# Nanobody design against Cas2

The target is the CRISPR-associated endoribonuclease Cas2 from Cyanophyceae.

Target sequence: MLLYVVAYDIPCNKRRKKVSDLLEGYGQRVQYSVFECQLTTDQYNELRKRLKKQVKLAEDLPTRWGN

Starting nanobody, numbered sequentially along the chain: QVQLQESGGGLVQAGGSLRLSCVASGRTDSIHAMVWFRQAPGKERKFVAAILRRKTTYAESVKGRFTISRDNAKNTVHLQMNSLKPEDTAVYYCHSTDFDRGLAYWGKGTQVTVSS

Predicted starting complex, target first:
Amino acid sequence: MLLYVVAYDIPCNKRRKKVSDLLEGYGQRVQYSVFECQLTTDQYNELRKRLKKQVKLAEDLPTRWGN
Amino acid sequence: QVQLQESGGGLVQAGGSLRLSCVASGRTDSIHAMVWFRQAPGKERKFVAAILRRKTTYAESVKGRFTISRDNAKNTVHLQMNSLKPEDTAVYYCHSTDFDRGLAYWGKGTQVTVSS
């Protein structure tokens, strides 16, 4: 079990709600747009895959620019 | 691939101020957000503040007293802590996640002690 913190900045209300609802199944909200998740590596990888389906990386995650 | 190093902790009297820094080194283009946590002796780590691109969020217990900011040129995040109270005594950790690679990074922590 490791502690993962998921923080997001999602402008779209519909996508933001889907992301927050998904995260409620994996962890605890600690602030607006921030969740703490106590997960195994496998559970985190599952969460990460599900989150990727719900977000637009260029708009929703702040540091996705690295190439 | 990313190392996080906190600094700026110390001993301060109640009502005083400290400025913490978290410097990221390595593949810093992978950093999505920077988060501060704190852990008092015998207690669980608790969220303090987070900064994403330009959005900041604070735990209720520190709103109005703490300010998180980012200096992208130096790959550094700061936590300005004002009006410190003995209950702010803790080891402060910075944290970041590489969401694309599924990696989490934690610093070693910096001790903040607030005396009455």
């Amino acid at each position: 079990m490791l502690l993962y913190v998921v923080a997001y900045d999602i402008p779209c209300n519909k996508r933001r709600k889907k992301v927050s609802d998904l995260l409620e199944g994996y962890g605890q909200r600690v602030q607006y747009s921030v969740f703490e998740c106590q997960l195994t590596t496998d559970q985190y990888n599952e969460l990460r895959k599900r989150l990727k389906k719900q977000v637009k990386l260029a708009e929703d995650l702040p540091t996705r620019w690295g190439n | 691939q990313v190392q996080l190093q906190e600094s700026g902790g110390g001993l301060v009297q109640a009502g005083g101020s400290l400025r913490l820094s978290c410097v990221a080194s390595g593949r810093t283009d992978s950093i999505h957000a920077m988060v501060w946590f704190r852990q008092a002796p015998g207690k669980e780590r608790k969220f303090v503040a987070a900064i994403l691109r330009r959005k900041t969020t604070y735990a209720e217990s520190v709103k109005g007293r703490f300010t998180i900011s980012r200096d992208n040129a130096k790959n550094t995040v700061h936590l300005q802590m004002n009006s410190l109270k003995p209950e702010d005594t803790a080891v402060y950790y910075c944290h970041s996640t590489d969401f694309d690679r599924g990696l989490a990074y934690w610093g070693k922590g910096t001790q903040v002690t607030v005396s009455s």

All structures and binding outcomes here are computed predictions, not measurements.

## Round 1: I31R and M34I

Binder Ile31 and Met34 sit in CDR1, with no assignable contacts because the starting design has no reliable pose. The variant scores below the start. Its placement is just as uncertain, so contacts cannot explain why.

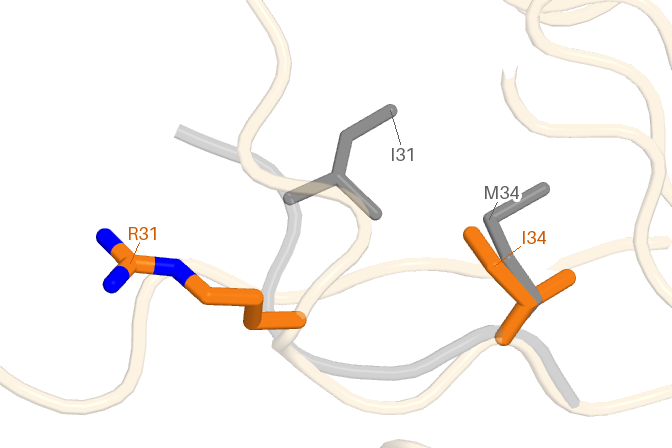
I31R and M34I, with the old binder overlaid on the new pose and no target residue close enough to draw (throughout, old side chains are gray, new ones orange and target residues blue). Each close-up shows one of several predicted models, with close polar atoms joined by dashes; the text follows the consensus of the predictions, so the two can differ.

## Round 2: L52Y, F99D and D100L

CDR2 Leu52 becomes aromatic, while CDR3 positions 99 and 100 trade hydrophobic and acidic character. The result scores below the start and again lacks a dependable pose.

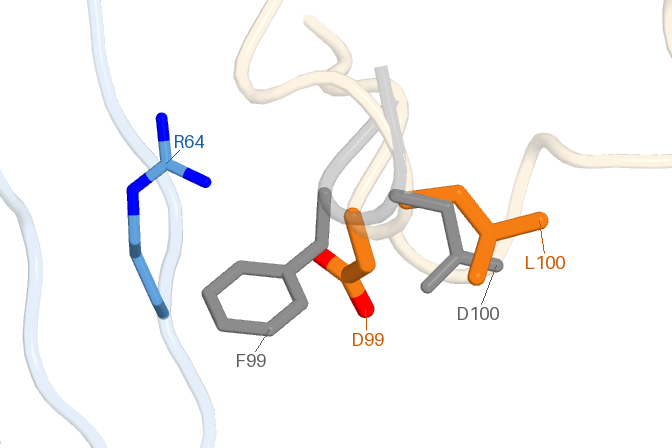
F99D and D100L near target Arg64, with the old binder overlaid on the new pose.

## Round 3: S30K and G102F

Two small residues, Ser30 in CDR1 and Gly102 in CDR3, become large. This pair scores below the start, with no trustworthy interface to inspect.

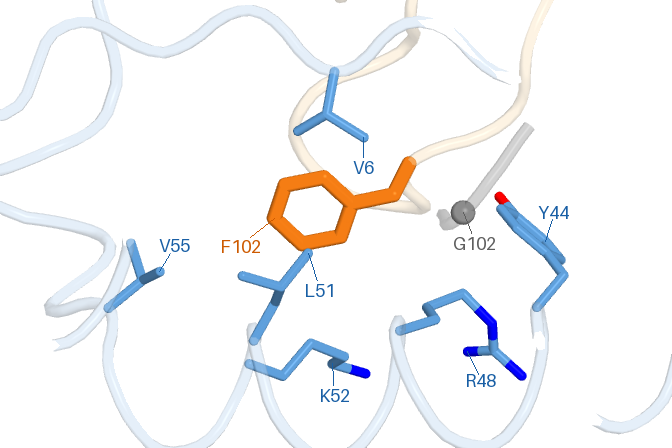
G102F near target Tyr44, Arg48 and Leu51, with the old binder overlaid on the new pose.

## Round 4: I31L and G102L

Leucine replaces both Ile31 and Gly102. The design scores below the start, and its position remains unresolved.

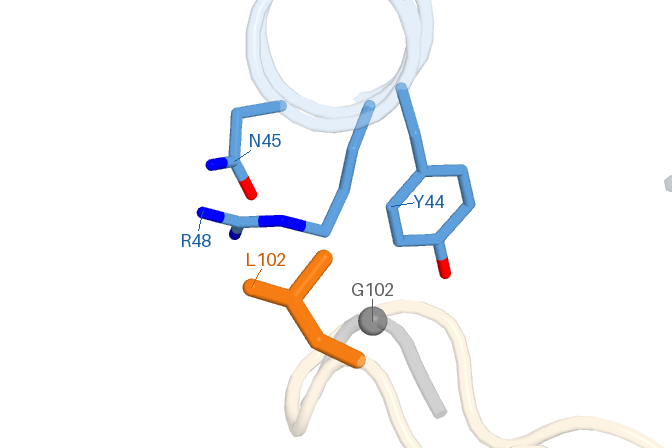
G102L with target Tyr44, Asn45 and Arg48.

## Round 5: D29H, A33M and D100Q

CDR1 and CDR3 each lose an aspartate, and CDR1 Ala33 lengthens to methionine. Together the changes score below the start. No clear binding mode emerges.

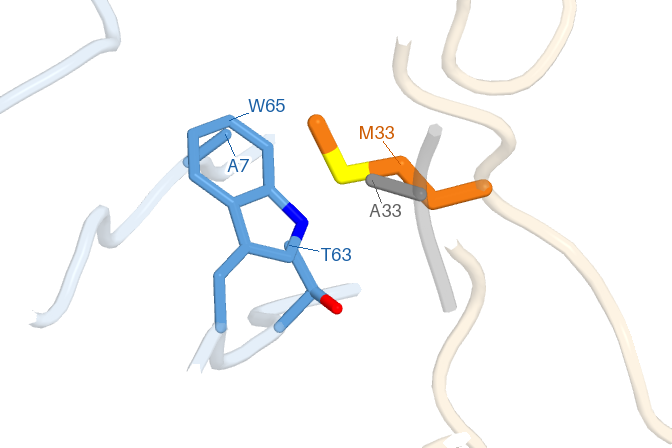
A33M with target Ala7, Thr63 and Trp65.

## Round 6: D29Y and A33G

Within CDR1, Asp29 becomes aromatic and Ala33 loses its methyl group. The variant scores about level with the start and is still not reliably placed, so neither change is kept.

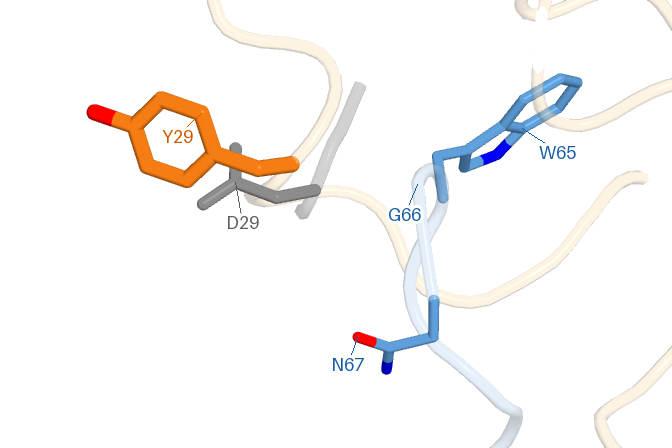
D29Y with target Trp65, Gly66 and Asn67.

## Round 7: A50L and R53H

In CDR2, Ala50 grows and Arg53 becomes shorter and mostly neutral. This design scores below the start, with no credible contacts to suggest a reason.

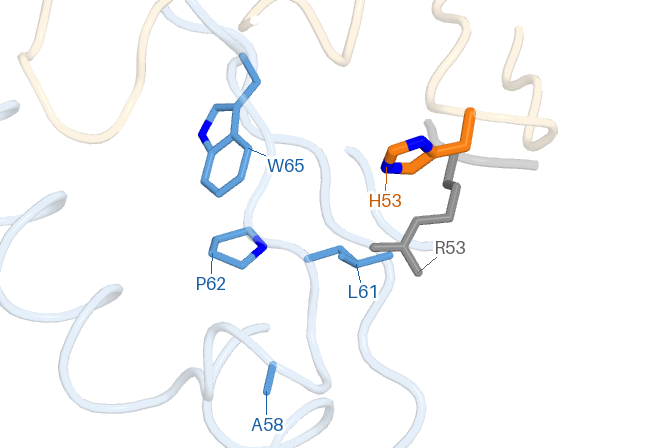
R53H with target Ala58, Leu61, Pro62 and Trp65.

## Round 8: T57V and Y58P

Further along CDR2, Thr57 swaps its hydroxyl for a methyl and Tyr58 becomes proline. Neither old residue has an established partner. The pair scores above the start and is carried forward.

A well-defined pose now appears. Binder Val57 packs against the target's strand residues Gln31 and Val34, and the backbone of Pro58 hydrogen-bonds to that glutamine. Valine plausibly suits the partly nonpolar surface while proline restrains the loop, but their contributions cannot be separated.

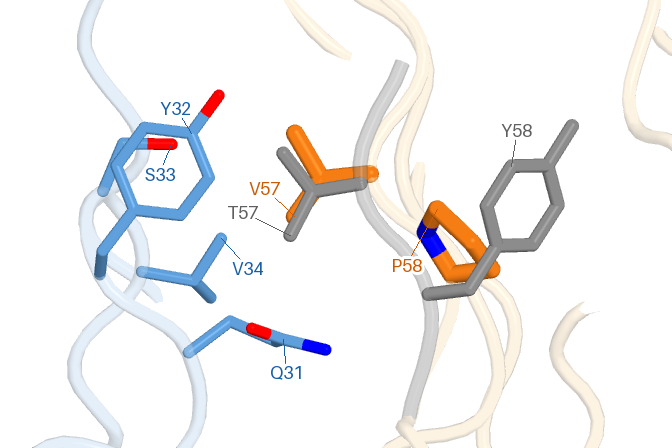
T57V and Y58P with target Gln31, Tyr32, Ser33 and Val34.

## Round 9: T56P and D100N

CDR2 Thr56 has no lasting target contact, and the backbone of CDR3 Asp100 hydrogen-bonds to target Arg48. The variant scores above the best design so far, and both changes stay.

Pro56 likewise has no steady partner, and Asn100 keeps the backbone bond. Elsewhere, binder Leu52 gains packing on target Pro62 and binder Thr97 bonds to the backbone of target Val5. Binder Phe37 and Lys55 lose contacts with target Glu36 and Ser33, respectively. The benefit may come indirectly, through loop shape.

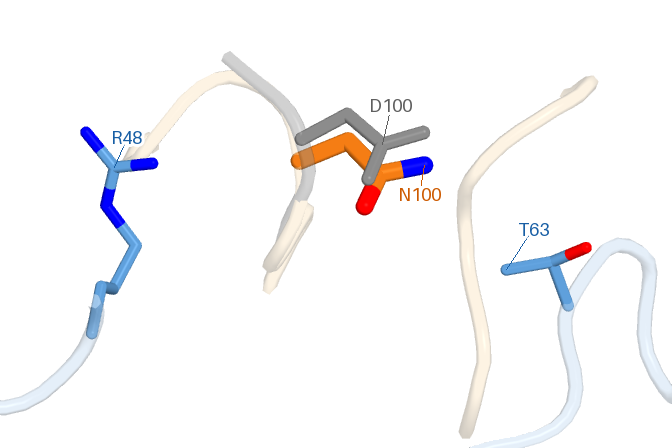
D100N with target Arg48 and Thr63.

## Round 10: R53P, G102F and L103V

Binder Arg53 bonds to the backbone of target Ala58 and packs on target Pro62. In CDR3, Gly102 and Leu103 only graze the target around Tyr4 and Tyr44. The trio scores far below the best design so far.

The pose becomes unreliable. Proline cannot supply arginine's hydrogen bond, and phenylalanine may crowd the tyrosines, though no single change can be blamed.

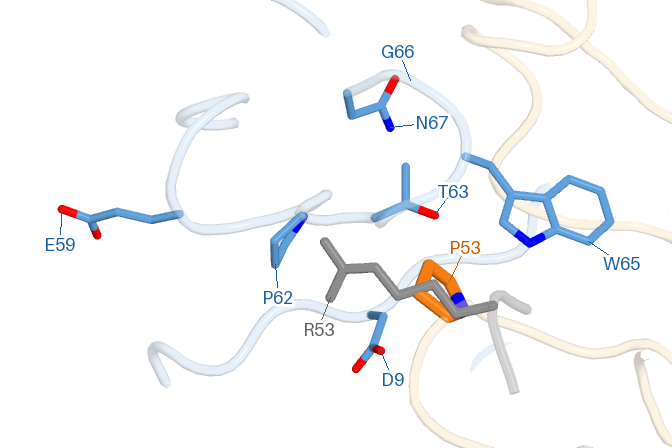
R53P with target Asp9, Glu59, Pro62 and Trp65.

## Round 11: S30G, I31V and G102A

Binder Ser30 brushes target Thr63, while Ile31 pairs its backbone with target Arg64 and packs on target Trp65. Binder Gly102 lightly touches the target's Tyr4, Tyr44 and Arg48. Scoring above the best design so far, this variant takes its place.

Gly30 has no steady partner and Val31 only skims Arg64, but Ala102 makes a backbone hydrogen bond to Tyr4 and packs on the helix residue Tyr44. A methyl group may be just enough to seat CDR3 there. Binder His95 also bonds to the backbone of target Leu3, and binder Lys55 packs on target Asp9, although some contacts go, including the bond from binder Asn100 to Arg48.

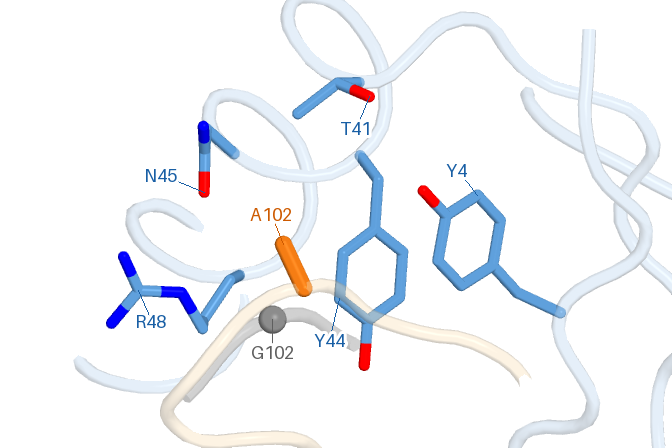
G102A with target Tyr4, Thr41, Tyr44 and Arg48.

## Round 12: G30S and L103S

Binder Gly30 has no persistent contact, and Leu103 just reaches target Tyr4. With serine at both positions, the design scores above the best design so far and is adopted.

Ser30 brushes target Thr63 again, Ser103 grazes Tyr4, and binder Thr97 regains packing on target Tyr44. These modest shifts do not clearly explain the gain. Perhaps a small polar residue suits position 103 better than a scarcely used leucine.

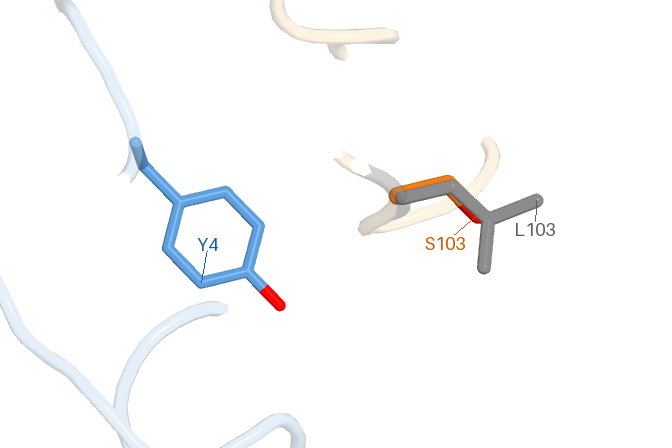
L103S with target Tyr4.

## Round 13: V31R and A102G

Binder Val31 now packs on target Trp65, and Ala102 engages target Tyr4 and Tyr44. The variant scores far below the best design so far.

It has no dependable pose. Putting a long, charged side chain at one hydrophobic contact and removing the methyl from another probably loosens both CDR1 and CDR3.

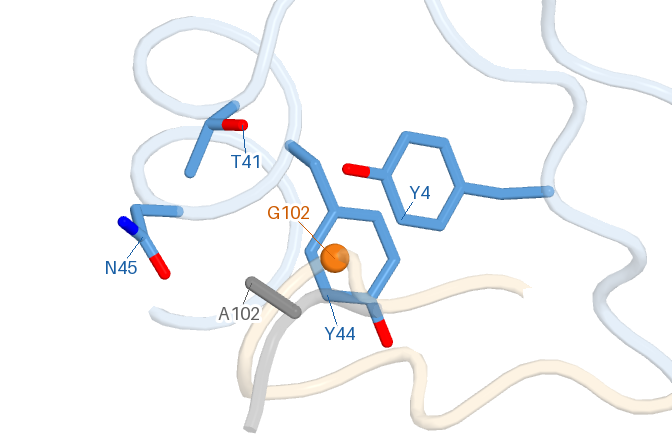
A102G near target Tyr4 and Tyr44, with the variant overlaid on the earlier design's pose.

## Round 14: V31F, R54S and F99Y

Binder Val31 rests on target Trp65, while CDR2 Arg54 has no steady partner. Binder Phe99 packs on the target's Arg48, Leu57 and Leu61, and its backbone bonds to target Tyr44 and Arg48. These changes score far below the best design so far.

Placement is again uncertain. Tyrosine's hydroxyl may fit poorly among the leucines, or phenylalanine may be too bulky at position 31.

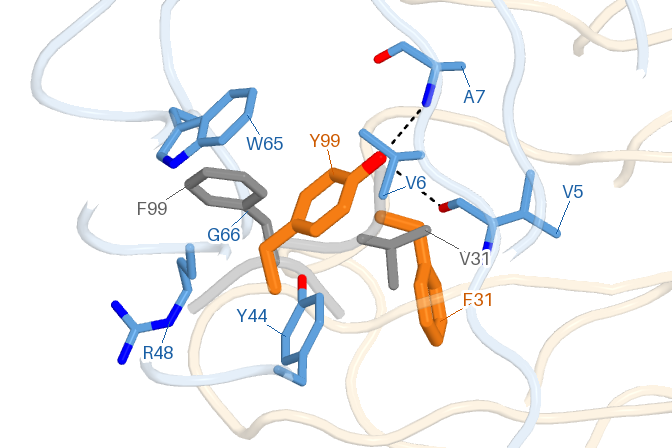
F99Y and V31F with target Val6, Tyr44, Arg48 and Trp65.

## Round 15: M34I and A102G

Binder Met34 makes no lasting contact, whereas Ala102 bonds to target Tyr4 and packs on target Tyr44. The pair scores below the best design so far.

The pose survives, with Ile34 not steadily engaged and Gly102 only grazing the tyrosines and target Arg48. Binder Lys55 stops packing on target Asp9. New packing by binder His32, Leu52 and Phe99 apparently does not compensate, which supports a role for alanine's methyl.

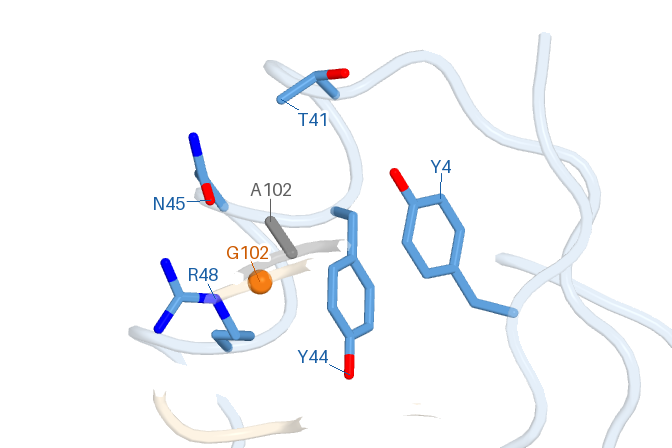
A102G with target Tyr4, Tyr44 and Arg48.

## Round 16: V31R and N100D

Binder Val31 lies against target Trp65, and Asn100 just touches target Arg48. This combination scores far below the best design so far.

No reliable pose remains. Asp100 was compatible with one in round 8, so Arg31, shared with round 13, is the likelier cause.

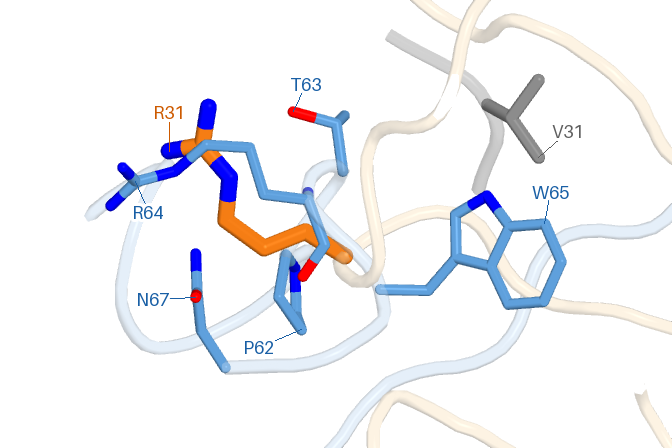
V31R near target Pro62, Arg64 and Trp65, with the variant overlaid on the earlier design's pose.

## Round 17: V31R and M34I

Both changes fall in CDR1, where Val31 packs on target Trp65 and Met34 has no steady partner. The design scores far below the best design so far.

The pose is lost, although it survived Ile34 in round 15. Arginine is again the suspect, perhaps too long for this site or repelled by target Arg64.

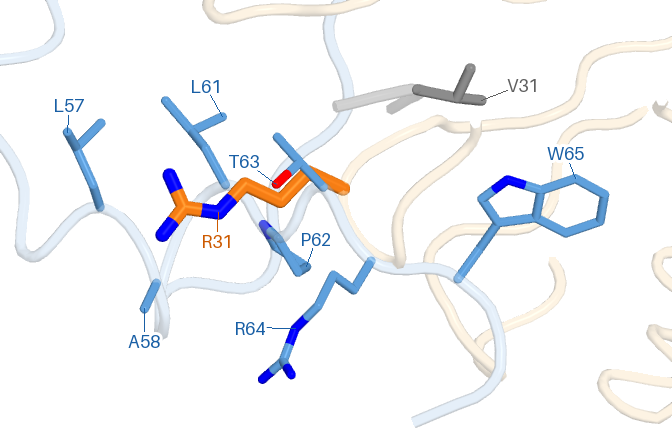
V31R near target Leu61, Arg64 and Trp65, with the variant overlaid on the earlier design's pose.

## Round 18: V31I and K55N

Binder Val31 contacts target Trp65, and CDR2 Lys55 packs against target Asp9 and forms a salt bridge with it. The result scores far below the best design so far.

Ile31 merely grazes target Arg64, and the shorter, neutral Asn55 has no stable contact. Because isoleucine was compatible with the interface in rounds 8 and 9, the missing salt bridge is a plausible cause, though it is not isolated.

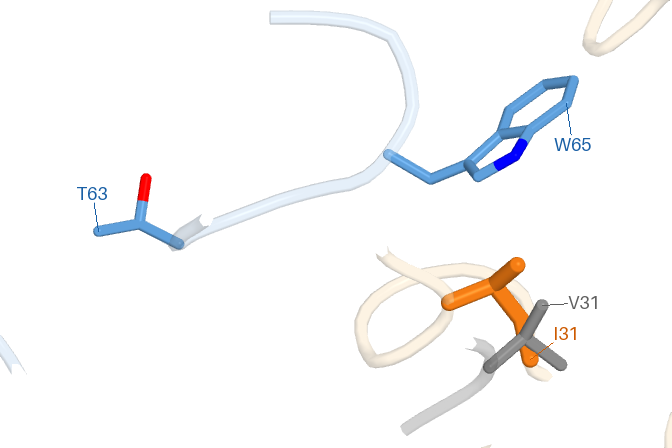
V31I with target Thr63 and Trp65.

## Round 19: V31I, H32Y and M34I

Binder His32 lies between Val31, which packs on target Trp65, and the unengaged Met34. It packs on the target's Val6 and Leu61 and bonds to the backbones of target Ala7 and Pro62. The variant scores far below the best design so far.

Both isoleucines pack on Trp65, and Ile31 adds a backbone bond to it, but Tyr32 retains only the Leu61 contact. Binder His95 and Ala102 also lose their bonds to target Leu3 and Tyr4, despite some new contacts elsewhere. Tyrosine probably cannot reproduce histidine's compact bonding geometry.

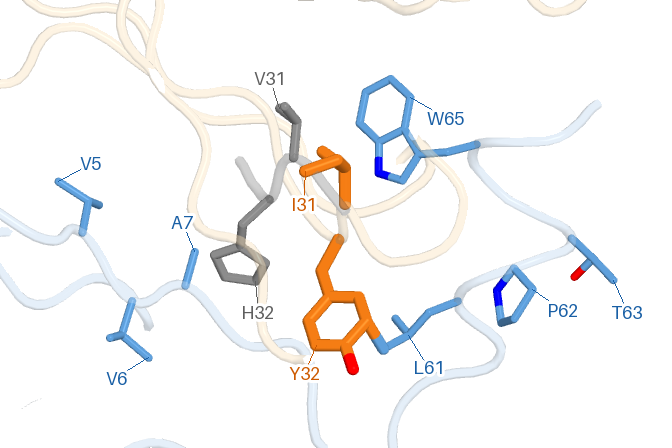
H32Y and V31I with target Val6, Ala7, Leu61, Pro62 and Trp65.

## The final design

The best overall is the round 12 design, carrying I31V, T56P, T57V, Y58P, D100N, G102A and L103S. It scores far above the start and has a confidently predicted interface.

Final sequence: QVQLQESGGGLVQAGGSLRLSCVASGRTDSVHAMVWFRQAPGKERKFVAAILRRKPVPAESVKGRFTISRDNAKNTVHLQMNSLKPEDTAVYYCHSTDFNRASAYWGKGTQVTVSS

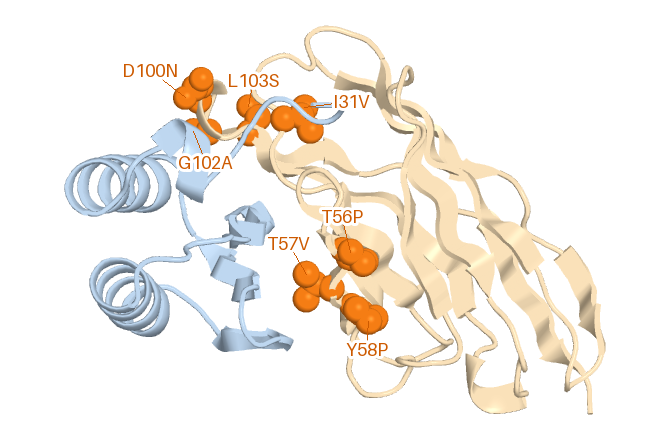
The final complex, with the target pale blue, the binder pale orange and side chains that differ from the start as orange spheres.

## What the predictions favor

The predictions favor a binder that covers the target strand from Leu3 to Ala7. Binder His32, His95 and Thr97 supply compact polar groups that bond to its backbone, while Val35, Phe37, Leu52 and Trp106 provide hydrophobic packing. CDR3 suits a nonpolar ring at 99, against target Arg48, Leu57 and Leu61, and alanine at 102, beside target Tyr4 and Tyr44.

Around this core, the models favor a small hydrophobic residue at binder position 31 against target Trp65, Arg53 reaching the backbone of target Ala58, and a positive charge at 55 for target Asp9. Binder Phe47, Val57 and Pro58 cover the strand around target Gln31 and Val34.

Arginine at 31 is the clearest thing to avoid. Bulk or glycine at 102, tyrosine at 32 or 99, and loss of Arg53 or Lys55 also look unfavorable, although each was tried only alongside other changes.